Mutations in a minibinder against a nucleotidyl transferase domain

The target is the polymerase nucleotidyl transferase domain-containing protein from Actinomycetes.

Target sequence: MDLRNRWSILNELCRCAERFPGLELWAFGSMLRSEKPNDLDILIVYNDRADLVALRAMGFWEVTVPAVDIIAMTFDEEHHYKFIELTGALRLYPAV

Starting binder sequence: NKEEEEKLLKKNLAKARKKVREGIKEGKPAVVYAKMDVKEKTAKEMAEKILEAIDEIVSKNPEYEIGFVQFEKGGKIWYLSVWVPPKQ

Co-folded model of the target and the binder:
């Protein structure tokens, strides 16, 4: 199931991320198990902090329902902490 | 205003403590989010109090650590994100 089709706000977030080819977006949390999650939990993985700052500044998801909750880390941090593995996150961008 | 800010802080503290305690009880990592629609100075002060609350819990649980902390502005809102995993 393509989560981007289920949640149009996530498709829009991914389209914005295309401006920054070094970014990845991953979905995690209860949205992976429920059709009616309280929040849409998103991990941004980045190399260039300026890309993260620019994407966050767009902010159109800040007033959505369900709320979009974003945590971010560098690729090195993700590798160290194994966030994707430990949370079972699914990649939204780049498309699989 | 100050009353709204105090309510927001109490809400964020309660959610952060619950999230961390539940993660530790279940043997899982905790991810804490705090959304702060306030001015930057106030958001930084709130973030520090939230982190202090998280640290109080984590310090009593030696198998856990604060893995990273991120304080960022989105469009309008300030965000605190905290990753609290078991130690490797």
């Amino acid at each position: 199931m393509d989560l981007r089709n289920r949640w149009s706000i996530l498709n829009e977030l991914c389209r914005c991320a295309e401006r920054f080819p070094g970014l990845e977006l991953w979905a995690f949390g209860s949205m992976l198990r429920s059709e009616k999650p309280n929040d849409l939990d998103i991990l941004i993985v980045y190399n260039d902090r300026a890309d993260l700052v620019a994407l966050r500044a767009m902010g159109f998801w800040e007033v959505t329902v369900p709320a979009v909750d974003i945590i971010a880390m560098t690729f090195d941090e993700e590798h160290h902490y194994k966030f994707i593995e430990l949370t079972g996150a699914l990649r939204l961008y780049p498309a699989v | 205003n100050k009353e709204e800010e105090e309510k927001l802080l109490k809400k964020n503290l309660a959610k952060a403590r619950k999230k961390v305690r539940e993660g530790i009880k279940e043997g899982k990592p905790a991810v804490v989010y705090a959304k702060m629609d306030v001015k930057e100075k106030t958001a930084k002060e709130m973030a520090e109090k939230i982190l202090e609350a998280i640290d109080e819990i984590v310090s009593k649980n030696p198998e856990y650590e604060i893995g990273f902390v991120q304080f960022e502005k989105g469009g309008k809102i300030w965000y605190l994100s905290v990753w609290v995993p078991p130690k490797q």

All structures and binding effects described here are predicted by computation rather than measured.

1. Consider F68W/K73R. Does it raise, lower, or preserve binding to the target? Result: Lowers it, by prediction, so the starting design remains the incumbent. On binder strand 2, Trp68 touches target Ile71, Met73 and Tyr81 as phenylalanine did, while position 73 loses a glancing contact with target Arg56. Binder Gly75 loses its hydrogen bonds to target Arg56 and Glu62. The larger ring may displace the strand, but neither mutation is tested alone.

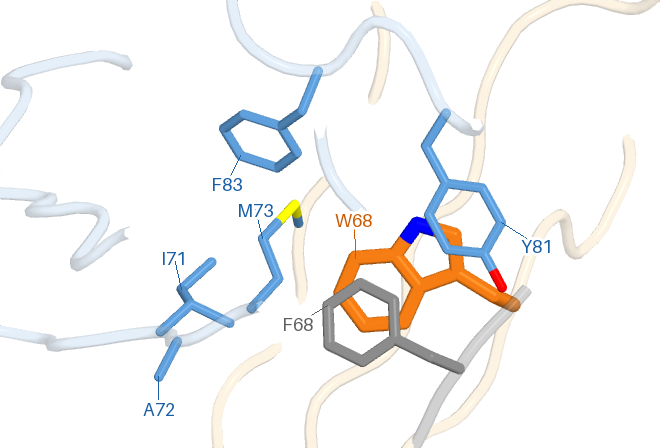
F68W, with the old side chain gray, the new one orange, and target residues including Ile71, Met73 and Tyr81 blue. Throughout, dashed lines are the polar contacts of just the one model drawn; some don't hold up in repeat predictions, and the text doesn't count them.

2. Should we expect Q70R to leave binding intact, or change it? Result: Change it, for the worse, in the model. Binder Gln70, on strand 2, hydrogen-bonds to target Arg56 and the backbone of Ala72. Arginine trades these for a salt bridge to target Glu77, and binder Gly75 loses its hydrogen bonds. In this setting, the new charge pair seems not to repay the losses.

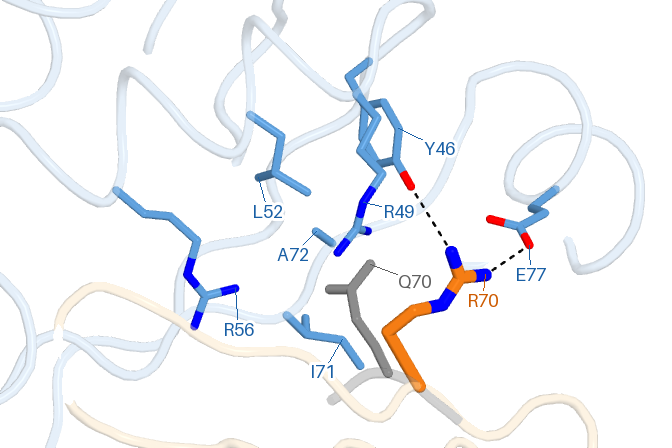
Q70R with target Arg56, Ala72 and Glu77.

3. Is G67M harmful or helpful? Result: Neither, apparently; predicted binding is about the same, and the incumbent stays. On binder strand 2, methionine lies against target Tyr81, replacing a backbone hydrogen bond to that residue. Gains and losses may cancel.

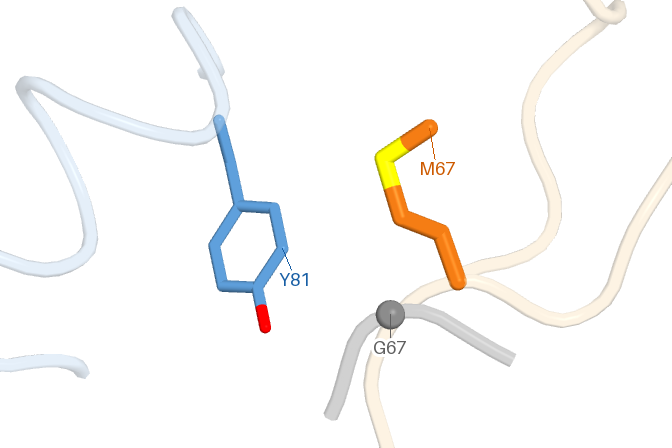
G67M beside target Tyr81.

4. True or false: G74F strengthens binding. Result: True, predicted binding improves, and this variant becomes the incumbent. Glycine on binder strand 2 only grazes the target, whereas phenylalanine rests on the target helix bearing Leu52, Val53 and Arg56. Covering this largely nonpolar patch plausibly explains the gain. The binder also shifts: its Lys15 pairs with target Asp69, which its Lys35 leaves, and its Lys19 reaches target Asp39 and Asp41.

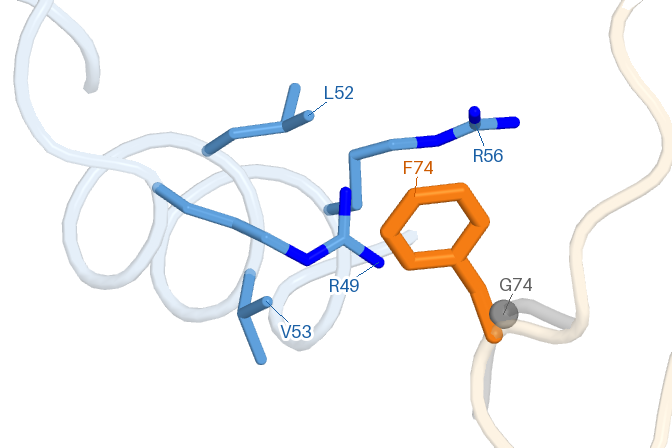
G74F with target Leu52, Val53 and Arg56, the old binder overlaid on the new pose.

5. Consider P29L/K35N. Does it raise, lower, or preserve binding? Result: Lowers it greatly, by prediction. In the incumbent, loop residue Pro29 touches target Leu86, and Lys35 on strand 1 pairs with target Glu62. The variant cannot be placed reliably on the target, so there are no new contacts to explain the drop or divide the blame.

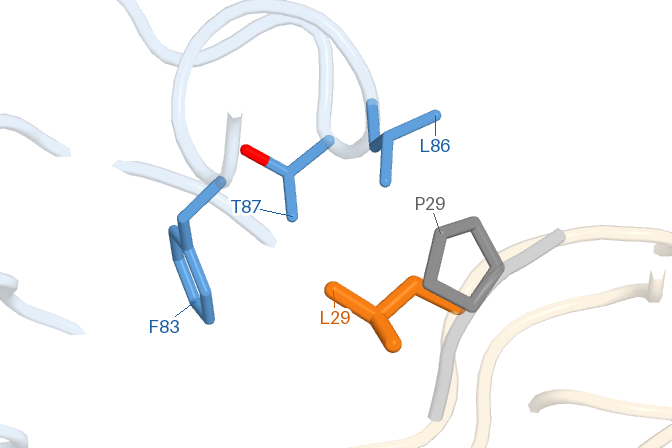
P29L with target Phe83, Leu86 and Thr87.

6. Should we expect K18S to leave binding intact, or change it? Result: Leave it intact, in the model; the incumbent stays. Lys18 on binder helix 1 only brushes target Asn38, and serine makes no lasting contact, so there is probably little to lose.

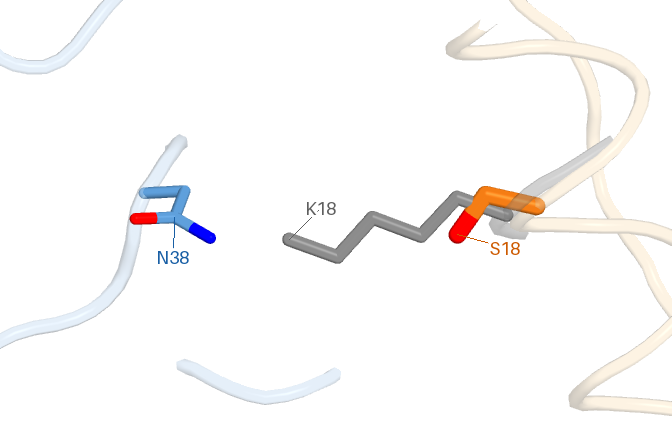
K18S near target Asn38.

7. Is F74E harmful or helpful? Result: Very harmful to predicted binding. Binder Glu74 forms a salt bridge with target Arg56 but gives up the ring's contacts with target Leu52 and Val53. A matching charge appears a poor substitute for covering these hydrophobic side chains.

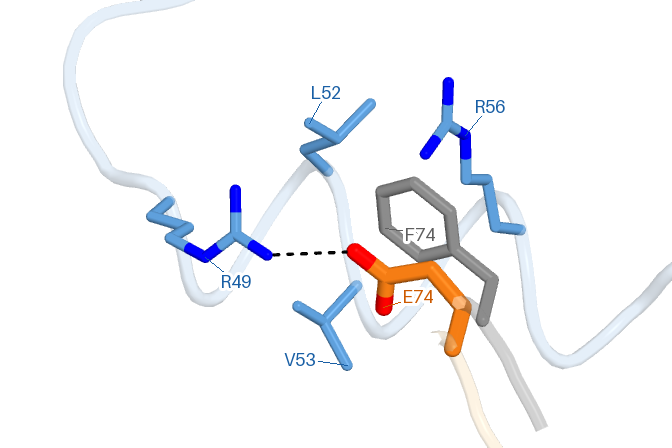
F74E with target Leu52, Val53 and Arg56.

8. True or false: F68E strengthens binding. Result: False; predicted binding gets weaker. Binder Glu68 hydrogen-bonds to target Tyr81, but leaves target Ile71 and Met73 and sits near target Glu77. Lost hydrophobic contact and repulsion between the acids are the likely costs.

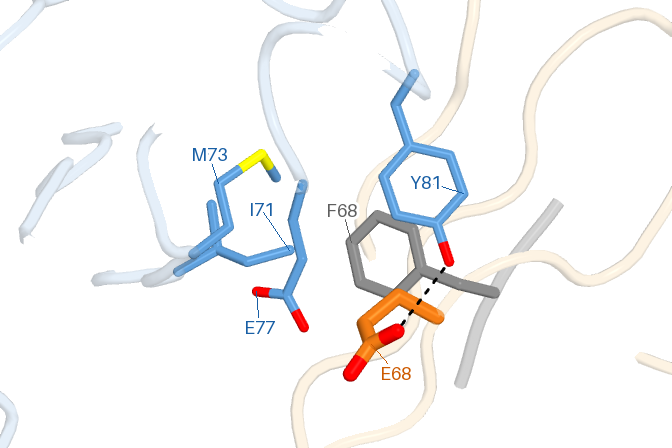
F68E with target Ile71, Met73, Glu77 and Tyr81.

9. Consider P29I. Does it raise, lower, or preserve binding? Result: Lowers it, by prediction. Isoleucine keeps the loop's contact with target Leu86 and adds Thr87, but binder Trp83 loses both. The branched side chain may compete with its neighbour, or the loop may need proline's rigidity.

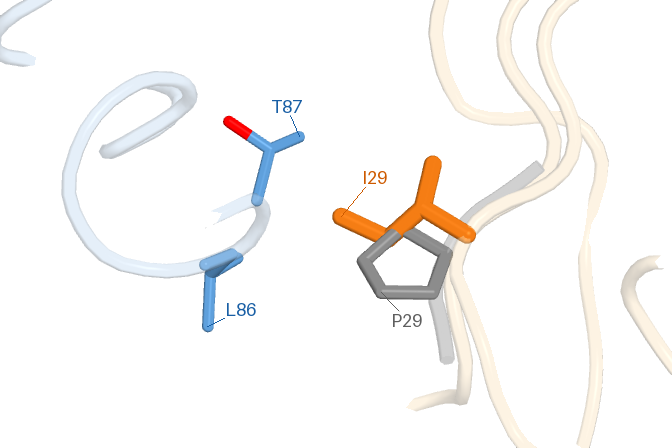
P29I with target Leu86 and Thr87.

10. Should we expect Y33R to leave binding intact, or change it? Result: Change it, much for the worse, in the model. On binder strand 1, arginine keeps tyrosine's contacts with target Asp69 and Ile70 and adds a hydrogen bond to the latter's backbone. However, binder Lys19 and Lys35 lose their salt bridges. Another positive charge may disturb those pairings.

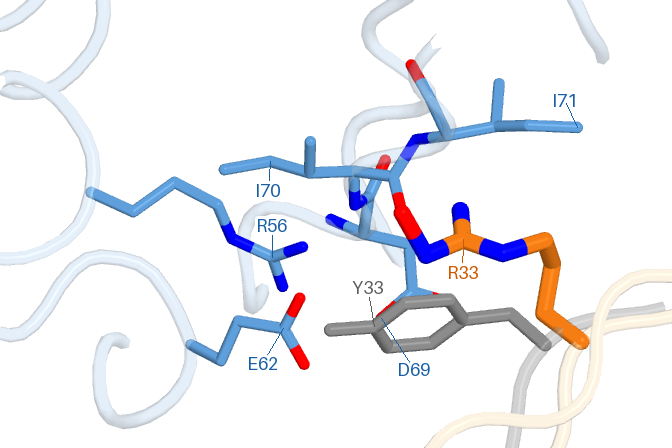
Y33R with target Glu62, Asp69 and Ile70.

11. Is F74M harmful or helpful? Result: Very harmful, the prediction says. Binder Met74 still touches target Val53 and Arg56 but misses Leu52, and a new salt bridge from binder Glu72 to target Arg56 does not rescue it. Hydrophobicity alone seems insufficient here; the broad, rigid ring probably matters.

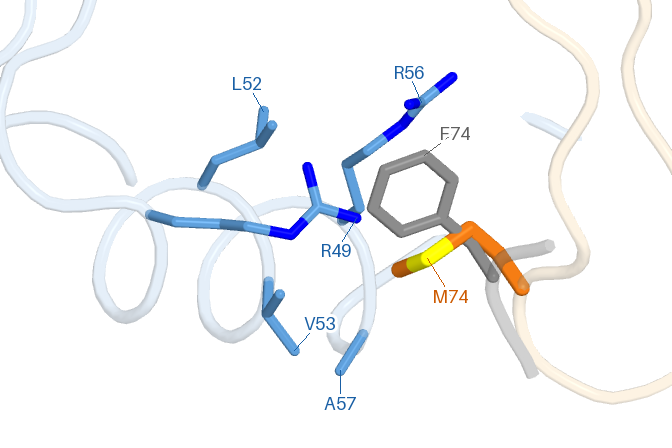
F74M with target Leu52, Val53 and Arg56.

12. True or false: V31Y/S81Y strengthens binding. Result: False; predicted binding gets far weaker. On binder strand 1, Tyr31 gains a hydrogen bond to target Asp41 but loses valine's contact with target Phe83. On binder strand 3, Tyr81 stays against target Ile71 and hydrogen-bonds to target Arg56 and the Ile70 backbone. Binder Lys15 and Lys19 lose their salt bridges. Either bulky ring, or both, may crowd the interface.

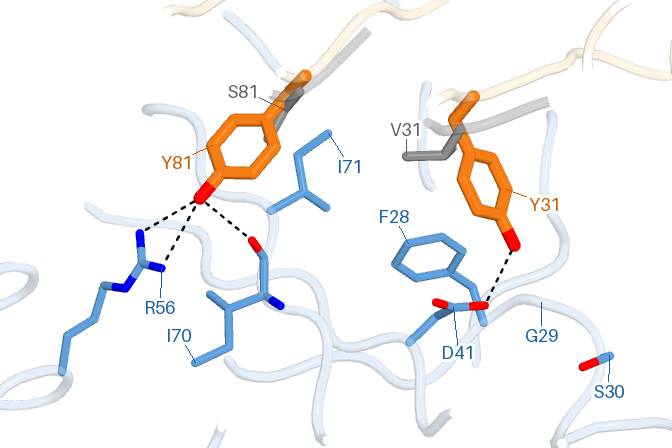
V31Y/S81Y with target Phe28, Asp41, Arg56, Ile70 and Ile71.

13. Consider K28Y/Y79H. Does it raise, lower, or preserve binding? Result: Preserves it, by prediction, and the incumbent stays. In a binder loop, Tyr28 lies against target Arg33, where lysine brought like charges together. On binder strand 3, His79 hydrogen-bonds to target Arg56 instead of Glu62. The effects may be small or may offset each other.

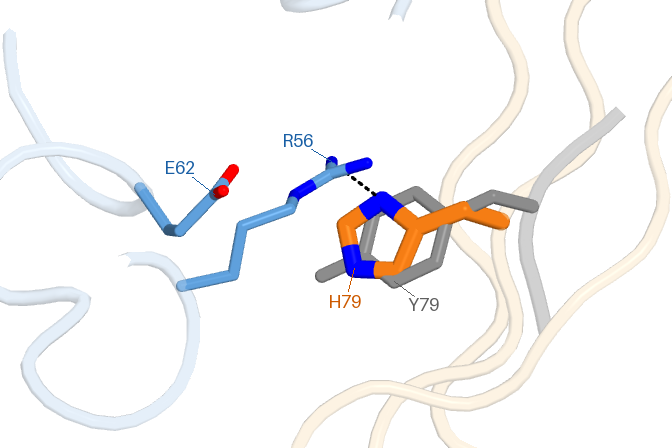
Y79H with target Arg56 and Glu62.

14. Should we expect W83F to leave binding intact, or change it? Result: Change it, much for the better, in the model; this variant becomes the incumbent. On binder strand 3, phenylalanine touches target Tyr81, Phe83, Leu86 and Thr87, just as tryptophan did. Binder Pro29 gains target Thr87 and binder Phe68 gains target Glu77, while binder Lys15 and Lys19 lose their salt bridges. The contacts hardly explain so large a gain, though the smaller ring may seat more snugly.

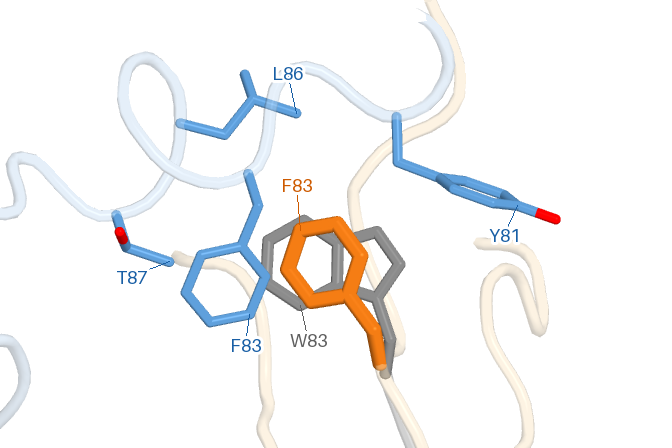
W83F with target Tyr81, Phe83, Leu86 and Thr87.

15. Is Y33V/Q70R harmful or helpful? Result: Helpful to predicted binding, and both mutations join the incumbent. Binder Val33 keeps target Asp69 but releases Ile70. Binder Arg70 pairs with target Glu77, and binder Lys15 and Lys19 regain salt bridges. Q70R hurt in variant 2, but in the shifted pose glutamine only skims target Tyr46 and Ala72, so replacing it may cost less. Neither mutation can be credited separately.

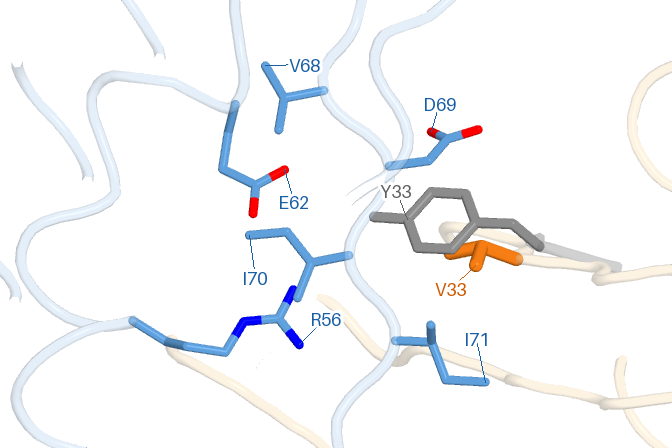
Y33V with target Asp69, Ile70 and Ile71.

16. True or false: Y79N strengthens binding. Result: False; predicted binding is essentially unchanged, and the incumbent stays. Binder Tyr79 leans on target Arg56 and hydrogen-bonds to target Glu62, whereas asparagine hydrogen-bonds to Arg56. As with histidine, one polar contact seems able to replace another.

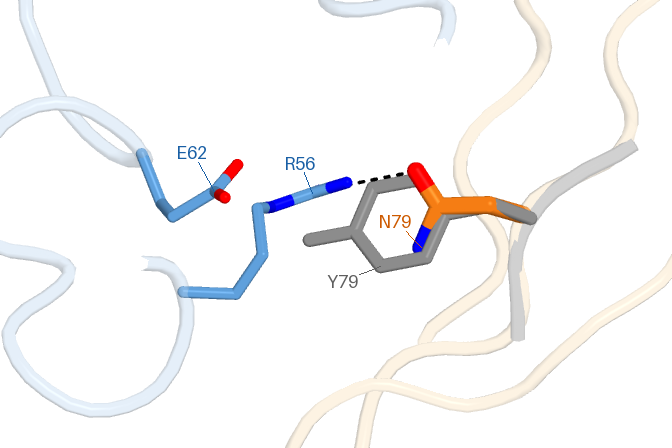
Y79N with target Arg56 and Glu62.

17. Consider F68L/F83L. Does it raise, lower, or preserve binding? Result: Preserves it, by prediction, and neither mutation is kept. Binder Leu68 loses target Ile71 and binder Leu83 loses target Leu86, but both retain the rings' other contacts. Binder Pro29 and Pro85 newly touch target Phe83 and Tyr81, respectively, which may compensate.

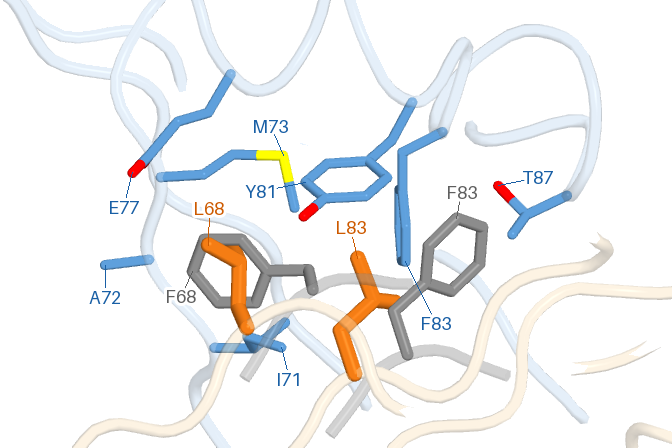
F68L/F83L with target Ile71, Met73, Tyr81 and Phe83.

18. Should we expect F68M to leave binding intact, or change it? Result: Leave it intact, in the model; the incumbent stays. Binder Met68 loses target Glu77 but still covers target Ile71, Met73 and Tyr81. Unlike position 74, this position seems content with a flexible hydrophobic side chain.

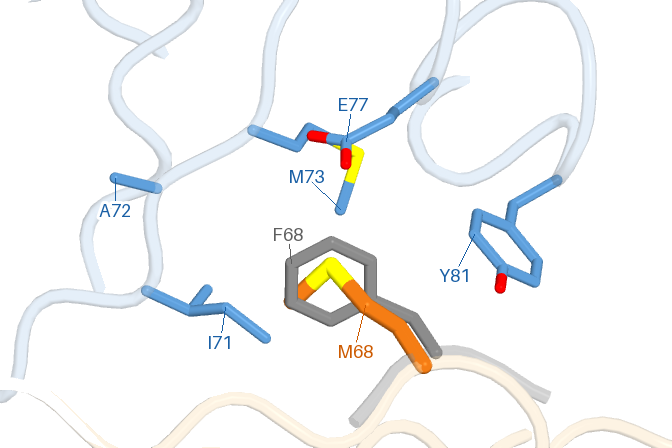
F68M with target Ile71, Met73, Glu77 and Tyr81.

The best design overall is variant 15, which carries Y33V/Q70R/G74F/W83F and is predicted to bind far better than the start, with a confidently modelled interface.

Final binder sequence: NKEEEEKLLKKNLAKARKKVREGIKEGKPAVVVAKMDVKEKTAKEMAEKILEAIDEIVSKNPEYEIGFVRFEKFGKIWYLSVFVPPKQ

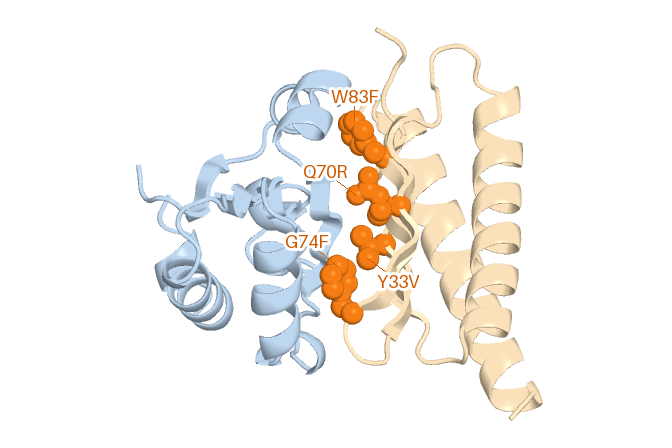
The final complex, with the target pale blue, the binder pale orange, and side chains that differ from the start as orange spheres.

What, then, does this target want from a binder? The predictions favor strands that present well-fitted hydrophobic side chains. Binder position 74 does best with phenylalanine against target Leu52, Val53 and Arg56. Position 83 prefers phenylalanine to tryptophan against target Tyr81, Phe83 and Leu86. Position 68 accepts phenylalanine or methionine over target Ile71, Met73 and Tyr81, and leucines at 68 and 83 together are tolerated.

Around this core, the predictions favor keeping binder Pro29 and combining Val33 with Arg70, which pairs with target Glu77. Binder Lys15, Lys19 and Lys35 meet target acids, although variant 14 suggests that fit can outweigh some of these salt bridges. Binder positions 18 and 79 tolerate the polar replacements tried. The predictions argue against glutamate at 68 or 74, methionine at 74, arginine at 33, and tyrosines at 31 and 81 together, even where these bring a new hydrogen bond or salt bridge.